Editing a minibinder against integrase

Our target is an integrase, or possibly one domain of it: MASYRKRSNGWEYRINYYDSTGKRKPKTKGGFRTKSEAIKAAAEMELKLQDNVNVDEDITLYDYFKQWCEVYKKPTVSKITYKAYINSQRKIELFFGDKKLKSITATEYQRVLNSYAKTHAQDTVERFNVHVKTKIYKI

Our starting design is a minibinder of 79 residues: SEEEAKEMFKMLRKAAIINQALEAQMDLMKKYKISPELKKKFDKAYSQFKGAKSLSQLKSILTEAIDALSLYDDYVDKQ

Here is the predicted structure of the unmutated complex.
Amino acid sequence: MASYRKRSNGWEYRINYYDSTGKRKPKTKGGFRTKSEAIKAAAEMELKLQDNVNVDEDITLYDYFKQWCEVYKKPTVSKITYKAYINSQRKIELFFGDKKLKSITATEYQRVLNSYAKTHAQDTVERFNVHVKTKIYKI
Amino acid sequence: SEEEAKEMFKMLRKAAIINQALEAQMDLMKKYKISPELKKKFDKAYSQFKGAKSLSQLKSILTEAIDALSLYDDYVDKQ
Repeated sequence: MASYRKRSNGWEYRINYYDSTGKRKPKTKGGFRTKSEAIKAAAEMELKLQDNVNVDEDITLYDYFKQWCEVYKKPTVSKITYKAYINSQRKIELFFGDKKLKSITATEYQRVLNSYAKTHAQDTVERFNVHVKTKIYKI
Repeated sequence: SEEEAKEMFKMLRKAAIINQALEAQMDLMKKYKISPELKKKFDKAYSQFKGAKSLSQLKSILTEAIDALSLYDDYVDKQ
């Protein structure tokens, strides 16, 4: 997630990335005349740094679902509708924590759904299932 | 396949970076009066993720979204 601030010599962005050893590192660059230029430059730098990330070790169900929502749902649905996806993100974090997408079997996912159904209405559980099941079964 | 899933996830991360940048530009647009043409081009780039169903489509959308970011420099030179 990039951040921006105005300095005496112009706008400055700050981004964070993970290096090849998995350590979180900042990267800053300033001197941009406008905030828009800083936003563009930060995105270009994040894209460049993303090519060096080892995705295999860091793909959790939570991270995958969150990024999927940001790409496919956030730009296309109302803010009210998007709250349902935010709630599903929170339930994924609660139920699966940092579990890797590939370690979650269909059997394990079904057990989580069954447990969720013990304390919530059927339509609540089915909405979550509709949001999430294709991420489990597609991989 | 496992390789397809890894490549899709890499593309989704890149698409999320672009989407976050476009959202930041949208916030700037709320502060300034902009041309209807420029707003239309931005809205098109922002909405294109809705229809993307393949890695090839995501790569094309990433290219267009990066180009759309440059269009907003013309109207936010007062920062």

The site is mostly helical. The binder's first helix lies across it, meeting nonpolar target residues such as I39, L47, Y64 and V71 and polar ones such as S36, D51, E70 and K74. Its second and third helices add contacts alongside. Every structure and outcome here is computed rather than measured, so take each as a plausible guess. Each trial edits the best design so far, which I'll call the incumbent.

Trial 1 combines Q25Y and L58K, which likely make the binder looser than the incumbent. In the first helix, Q25 hydrogen-bonds to both the backbone and side chain of target S36, while L58, in the third, just grazes target V71 and Y72. The variant cannot be placed reliably, so I can't say which edit does the harm.

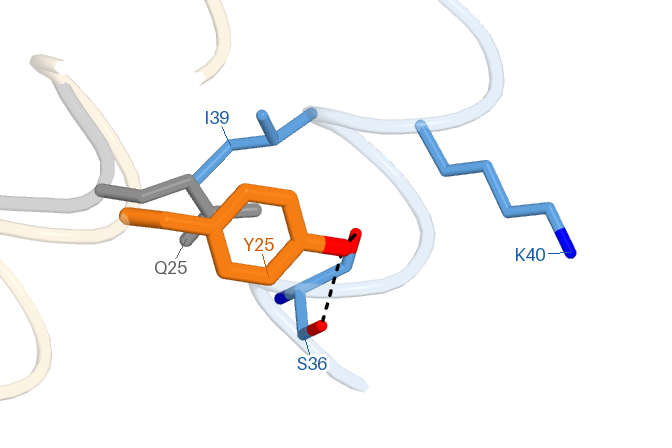
Q25Y beside target S36, I39 and K40, with the old side chain gray, the new one orange and target residues blue. Only one of the repeated predictions is pictured each time, with dashes for its possible hydrogen bonds; a bond that most other predictions lack is treated as absent in the text.

Trial 2 tries K6R with Q25F, and I'd call the pair a predicted loser for binding. Unlike K6, R6 engages the target, touching D56 and forming a salt bridge with E57. F25 rests against target S36, I39 and K40, but its ring cannot make glutamine's hydrogen bonds. That loss may outweigh the new salt bridge.

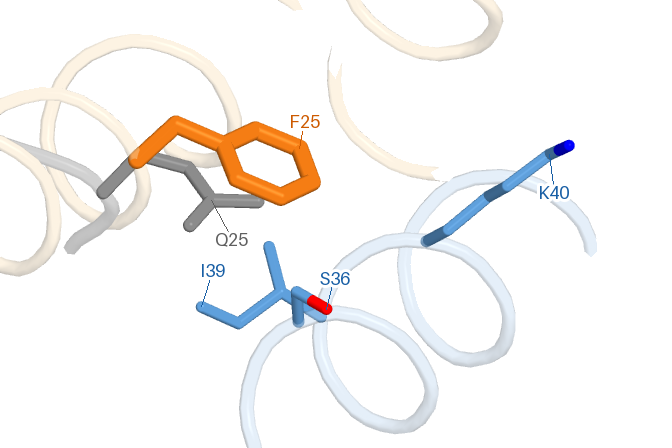
Q25F beside target S36, I39 and K40.

Trial 3 brings F9L and A16P, which, if tested, should come out far behind the incumbent. The ring of F9 lies against target I59, D63, Y64 and Q67, whereas A16 makes only glancing contact. There is no trustworthy structure for the variant, but leucine offers less surface, and proline could disrupt the first helix.

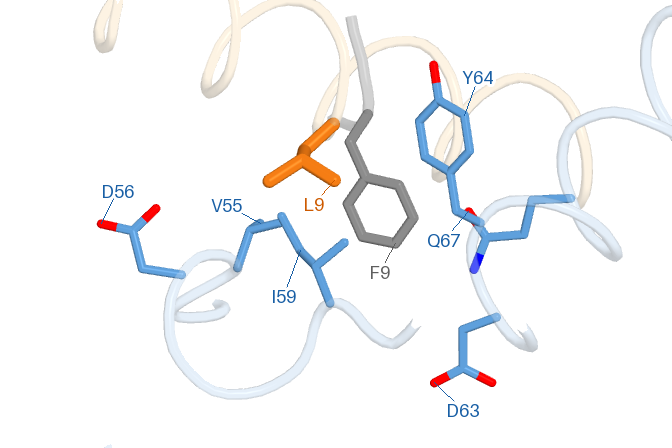
F9L, overlaid on the earlier design's pose, with target V55, D56, I59, D63, Y64 and Q67.

In trial 4, with K33N and D77N, the binder is predicted to grip the target better. Loop position 33 has no lasting contact either way. In the third helix, D77 only brushes target R33, while N77 hydrogen-bonds to target T34. A salt bridge also appears between binder E4 and target K138. The neutral amide may help, though I can't separate the edits. Both carry forward.

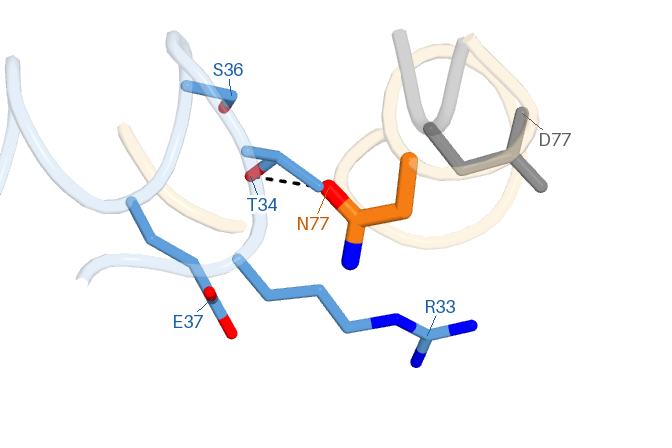
D77N beside target R33, T34, S36 and E37.

In trial 5, with A16M and N19L, the binder is expected to bind much less tightly. M16 presses on target Q67 and V71, which alanine hardly reaches. L19 also meets V71, but gives up asparagine's hydrogen bond to the backbone of target E70, and the binder shifts position. Perhaps this stretch of the first helix needs close fit and polarity more than nonpolar bulk.

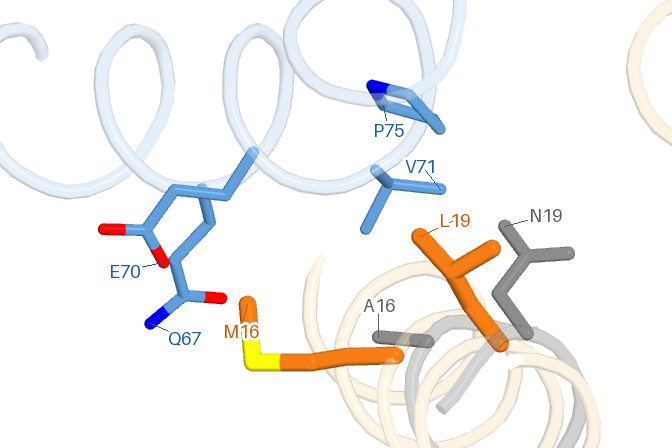
A16M and N19L beside target Q67, E70, V71 and P75.

Trial 6 makes Q20R and L55A, and the variant's computed affinity seems higher than the incumbent's. In the first helix, Q20 touches target M1 and hydrogen-bonds to target E70; R20 forms a salt bridge with that glutamate. Position 55 stays out of steady contact, so charge pairing is the likelier explanation. Both edits join the incumbent.

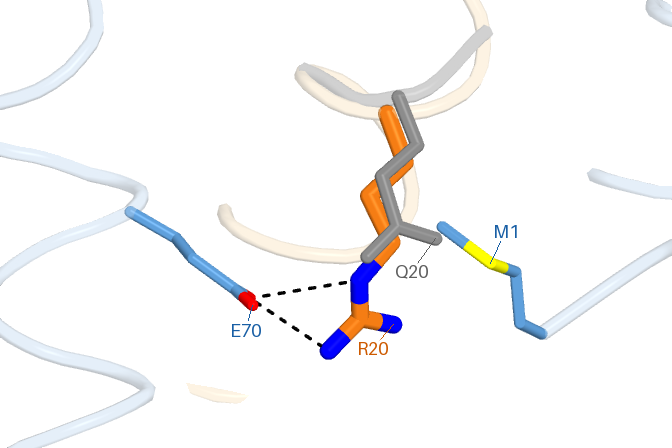
Q20R beside target M1 and E70.

Trial 7 pairs I18L with L28E, which likely loosens binding relative to the incumbent. Either residue at 18 sits against target L47. L28 touches target K35 and S36, while E28 keeps only K35, adding a salt bridge. Meanwhile, binder L69 and S70 let go of target K40, so the new charge pair may not repay losses elsewhere.

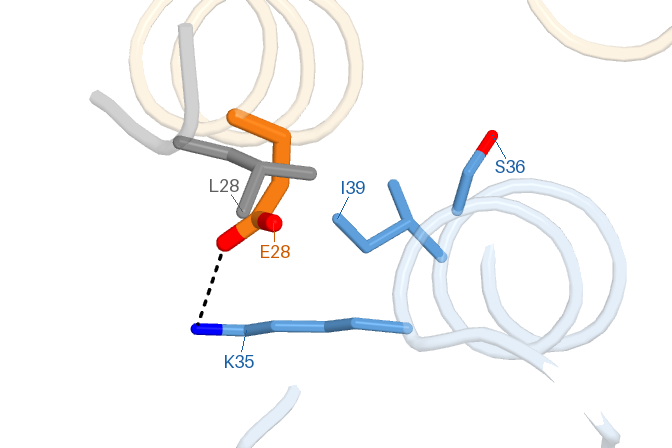
L28E beside target K35, S36 and I39.

Trial 8 is E23R with Q25M, which I'd call a loser for modelled binding. E23 has a salt bridge with target K74; R23 reaches that lysine's backbone but puts two positive charges together. M25 lies against target S36 and I39 without glutamine's hydrogen bonds. Either lost polar pairing could account for the result.

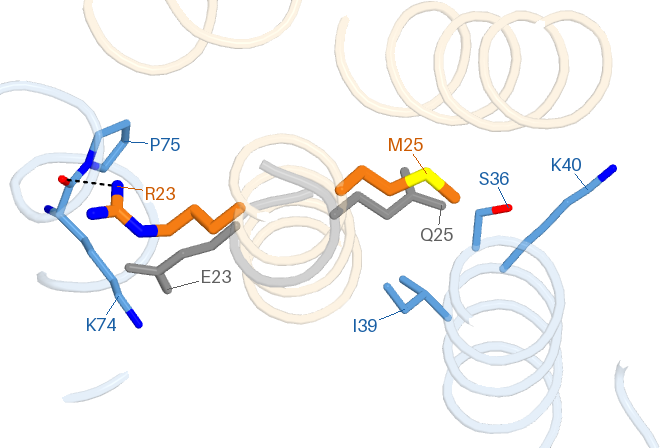
Q25M and E23R with target S36, I39, K40, K74 and P75.

Trial 9 combines I18L and Q25Y, and in a test it should fall well behind the incumbent. L18 still meets target L47. Y25 keeps the hydrogen bond to the backbone of target S36 but loses the one to its side chain. Tyrosine may fit here less well than glutamine, though these modest changes don't fully explain so large a drop.

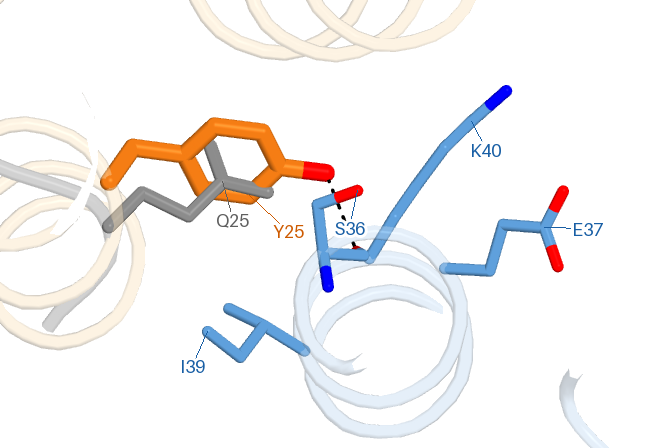
Q25Y beside target S36, E37, I39 and K40.

In trial 10, with I18R and L28P, the binder's predicted grip is far worse. I18 lies against target L47, and L28 against target K35 and S36. No dependable arrangement emerges for the variant, so I can only suspect the charge placed at a nonpolar contact, the proline placed in a helix, or both.

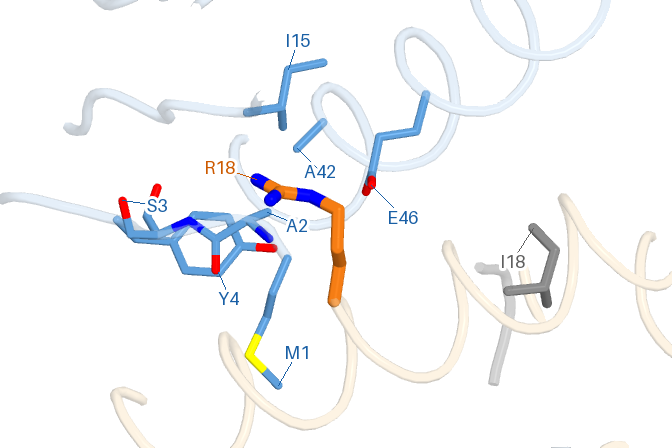
I18R, overlaid on the earlier design's pose, with target M1, A2, S3, Y4, I15, A42 and E46.

In trial 11, with E2R and K6R, the binder is expected to bind more tightly. Both sit early in the first helix. Position 2 has no stable contact before or after, and R6, like K6, only skims target V55. Binder A16 now meets target Q67, but the contacts don't really explain the gain. Extra positive charge might suit the acidic target residues D56 and E57. Both edits are kept.

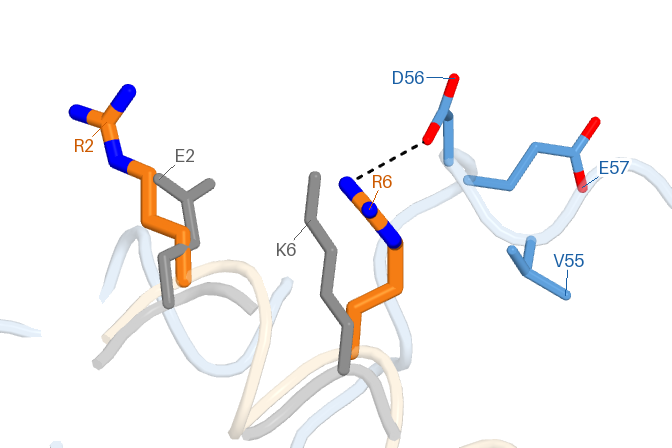
K6R and E2R with target V55, D56 and E57.

Trial 12 introduces R13K and Y32D, and predicted affinity appears about the same as the incumbent's. K13 preserves arginine's charge and its contact with target Q50, and also reaches target Q67. Neither residue at 32 holds on to the target. A conservative swap and a change off the interface plausibly matter little, and the incumbent stays.

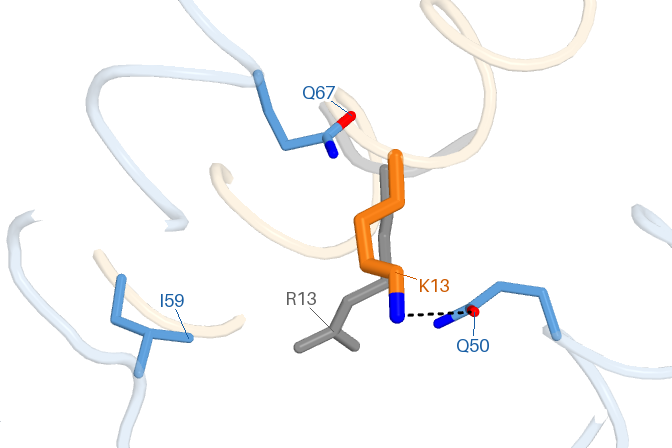
R13K beside target Q50, I59 and Q67.

Trial 13 uses Q25L and Y46M, which likely make a much looser binder than the incumbent. In the second helix, M46 touches target P75, as tyrosine does. L25 meets target S36 and I39, but without the hydrogen bonds. Every replacement for Q25 that can be placed loses the bond to the S36 side chain. That suggests the bond matters, although each comes with a second edit.

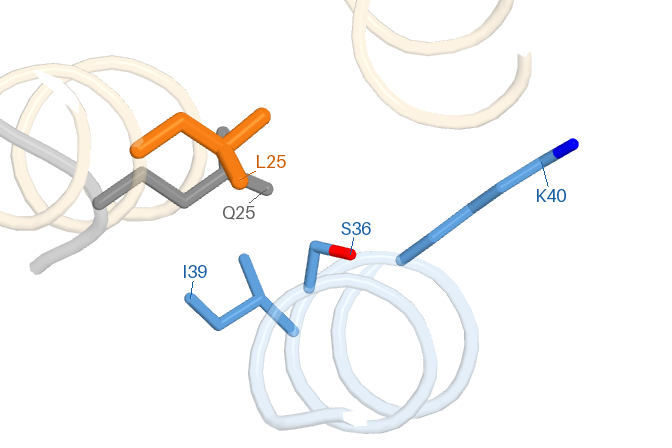
Q25L beside target S36, I39 and K40.

Trial 14 edits the third helix with L69I and D73V, and I'd call it a heavy loser for predicted binding. I69 keeps leucine's contact with target K40. D73 sits near the like charge of target E37, and V73 replaces that apparent repulsion with packing against target S36, E37 and K40. However, binder S70 loses its hydrogen bond to target K40, which may be part of the cost.

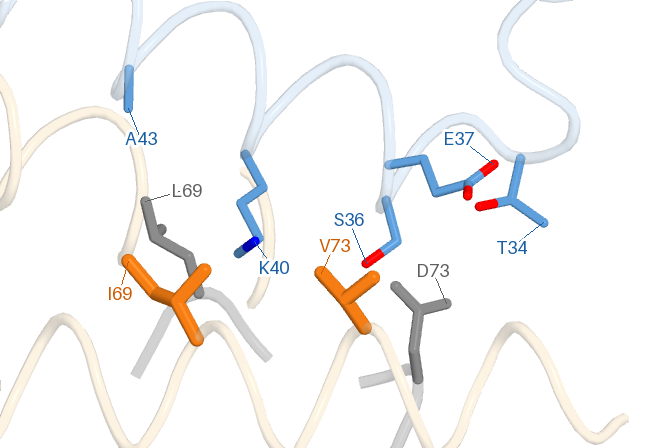
D73V and L69I beside target T34, S36, E37, K40 and A43.

Trial 15 pairs E37S, in the binder's second helix, with D73V, and if tested it should trail the incumbent by a long way. Binder position 37 makes no regular contact in either form. V73 packs as in trial 14, and the bond from binder S70 to target K40 disappears again. The shared edit is the natural suspect: aspartate may suit this polar patch despite the neighboring glutamate.

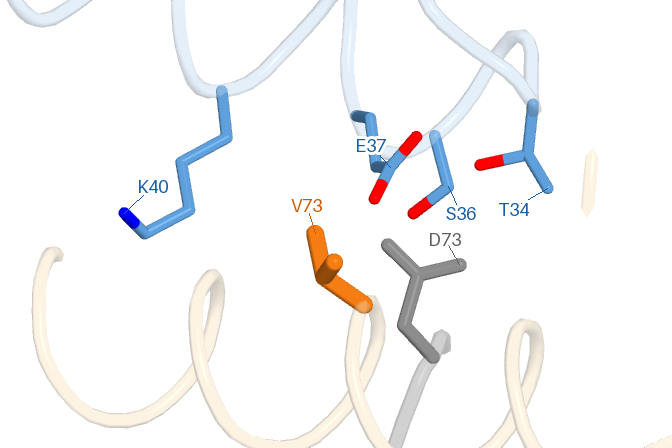
D73V beside target T34, S36, E37 and K40.

In trial 16, with A24K and I66E, the modelled binder grips the target far worse. Little A24 sits against target I39, and I66, in the third helix, against target E44 and L47. The variant's placement is too uncertain to read. Lysine may crowd I39, while glutamate would bring negative charge up to an acid and a leucine.

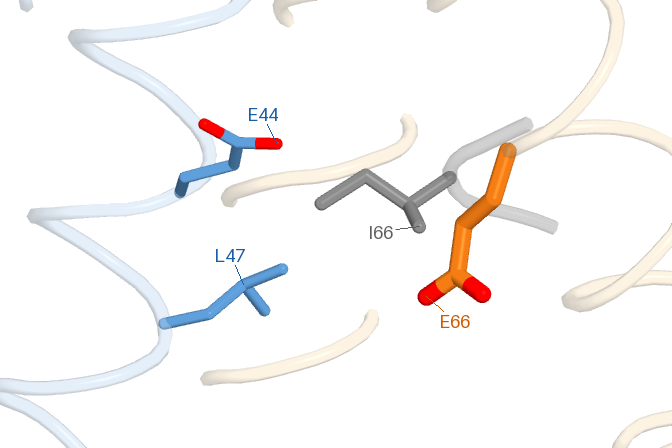
I66E, overlaid on the earlier design's pose, with target E44 and L47.

The best design overall is the one from trial 11. It carries E2R, K6R, Q20R, K33N, L55A and D77N, has a confidently modelled interface, and is predicted to bind far better than the start.

Here is its sequence: SREEAREMFKMLRKAAIINRALEAQMDLMKKYNISPELKKKFDKAYSQFKGAKSASQLKSILTEAIDALSLYDDYVNKQ

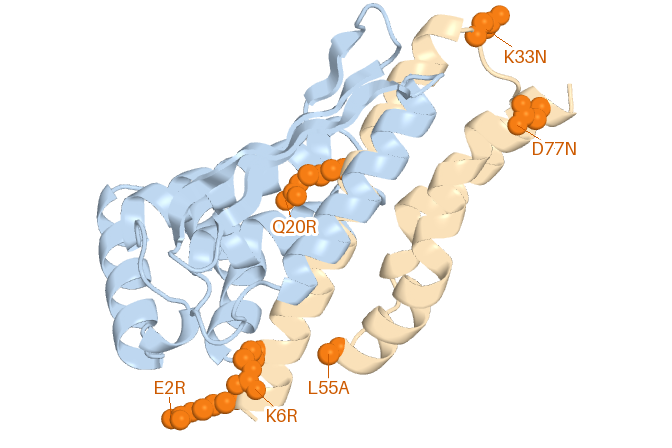
The final complex, with the target pale blue, the binder pale orange and side chains that differ from the start as orange spheres.

So what does this target want? The predictions favor a first helix with nonpolar side chains where the target has them: F9 and L12 around target Y64, I17 and I18 on target L47, and small alanines at 16 and 24. Binder Y46, F49 and I66 add support against target P75, V71 and L47, respectively.

They also favor matched polar groups: Q25 for target S36, N19 and R20 for the backbone and charge of target E70, E23 for target K74, and K10 and K14 for target D51. In the third helix they prefer keeping S70 and D73. Arginines at 2 and 6 and asparagine at 77 accompany predicted gains, though paired edits leave individual credit uncertain.

They argue against prolines in the first helix, charges at nonpolar contacts, a positive residue facing target K74, and trading the polar side chains at 19, 25 or 73 for more hydrophobic ones, even when the replacement appears to pack well.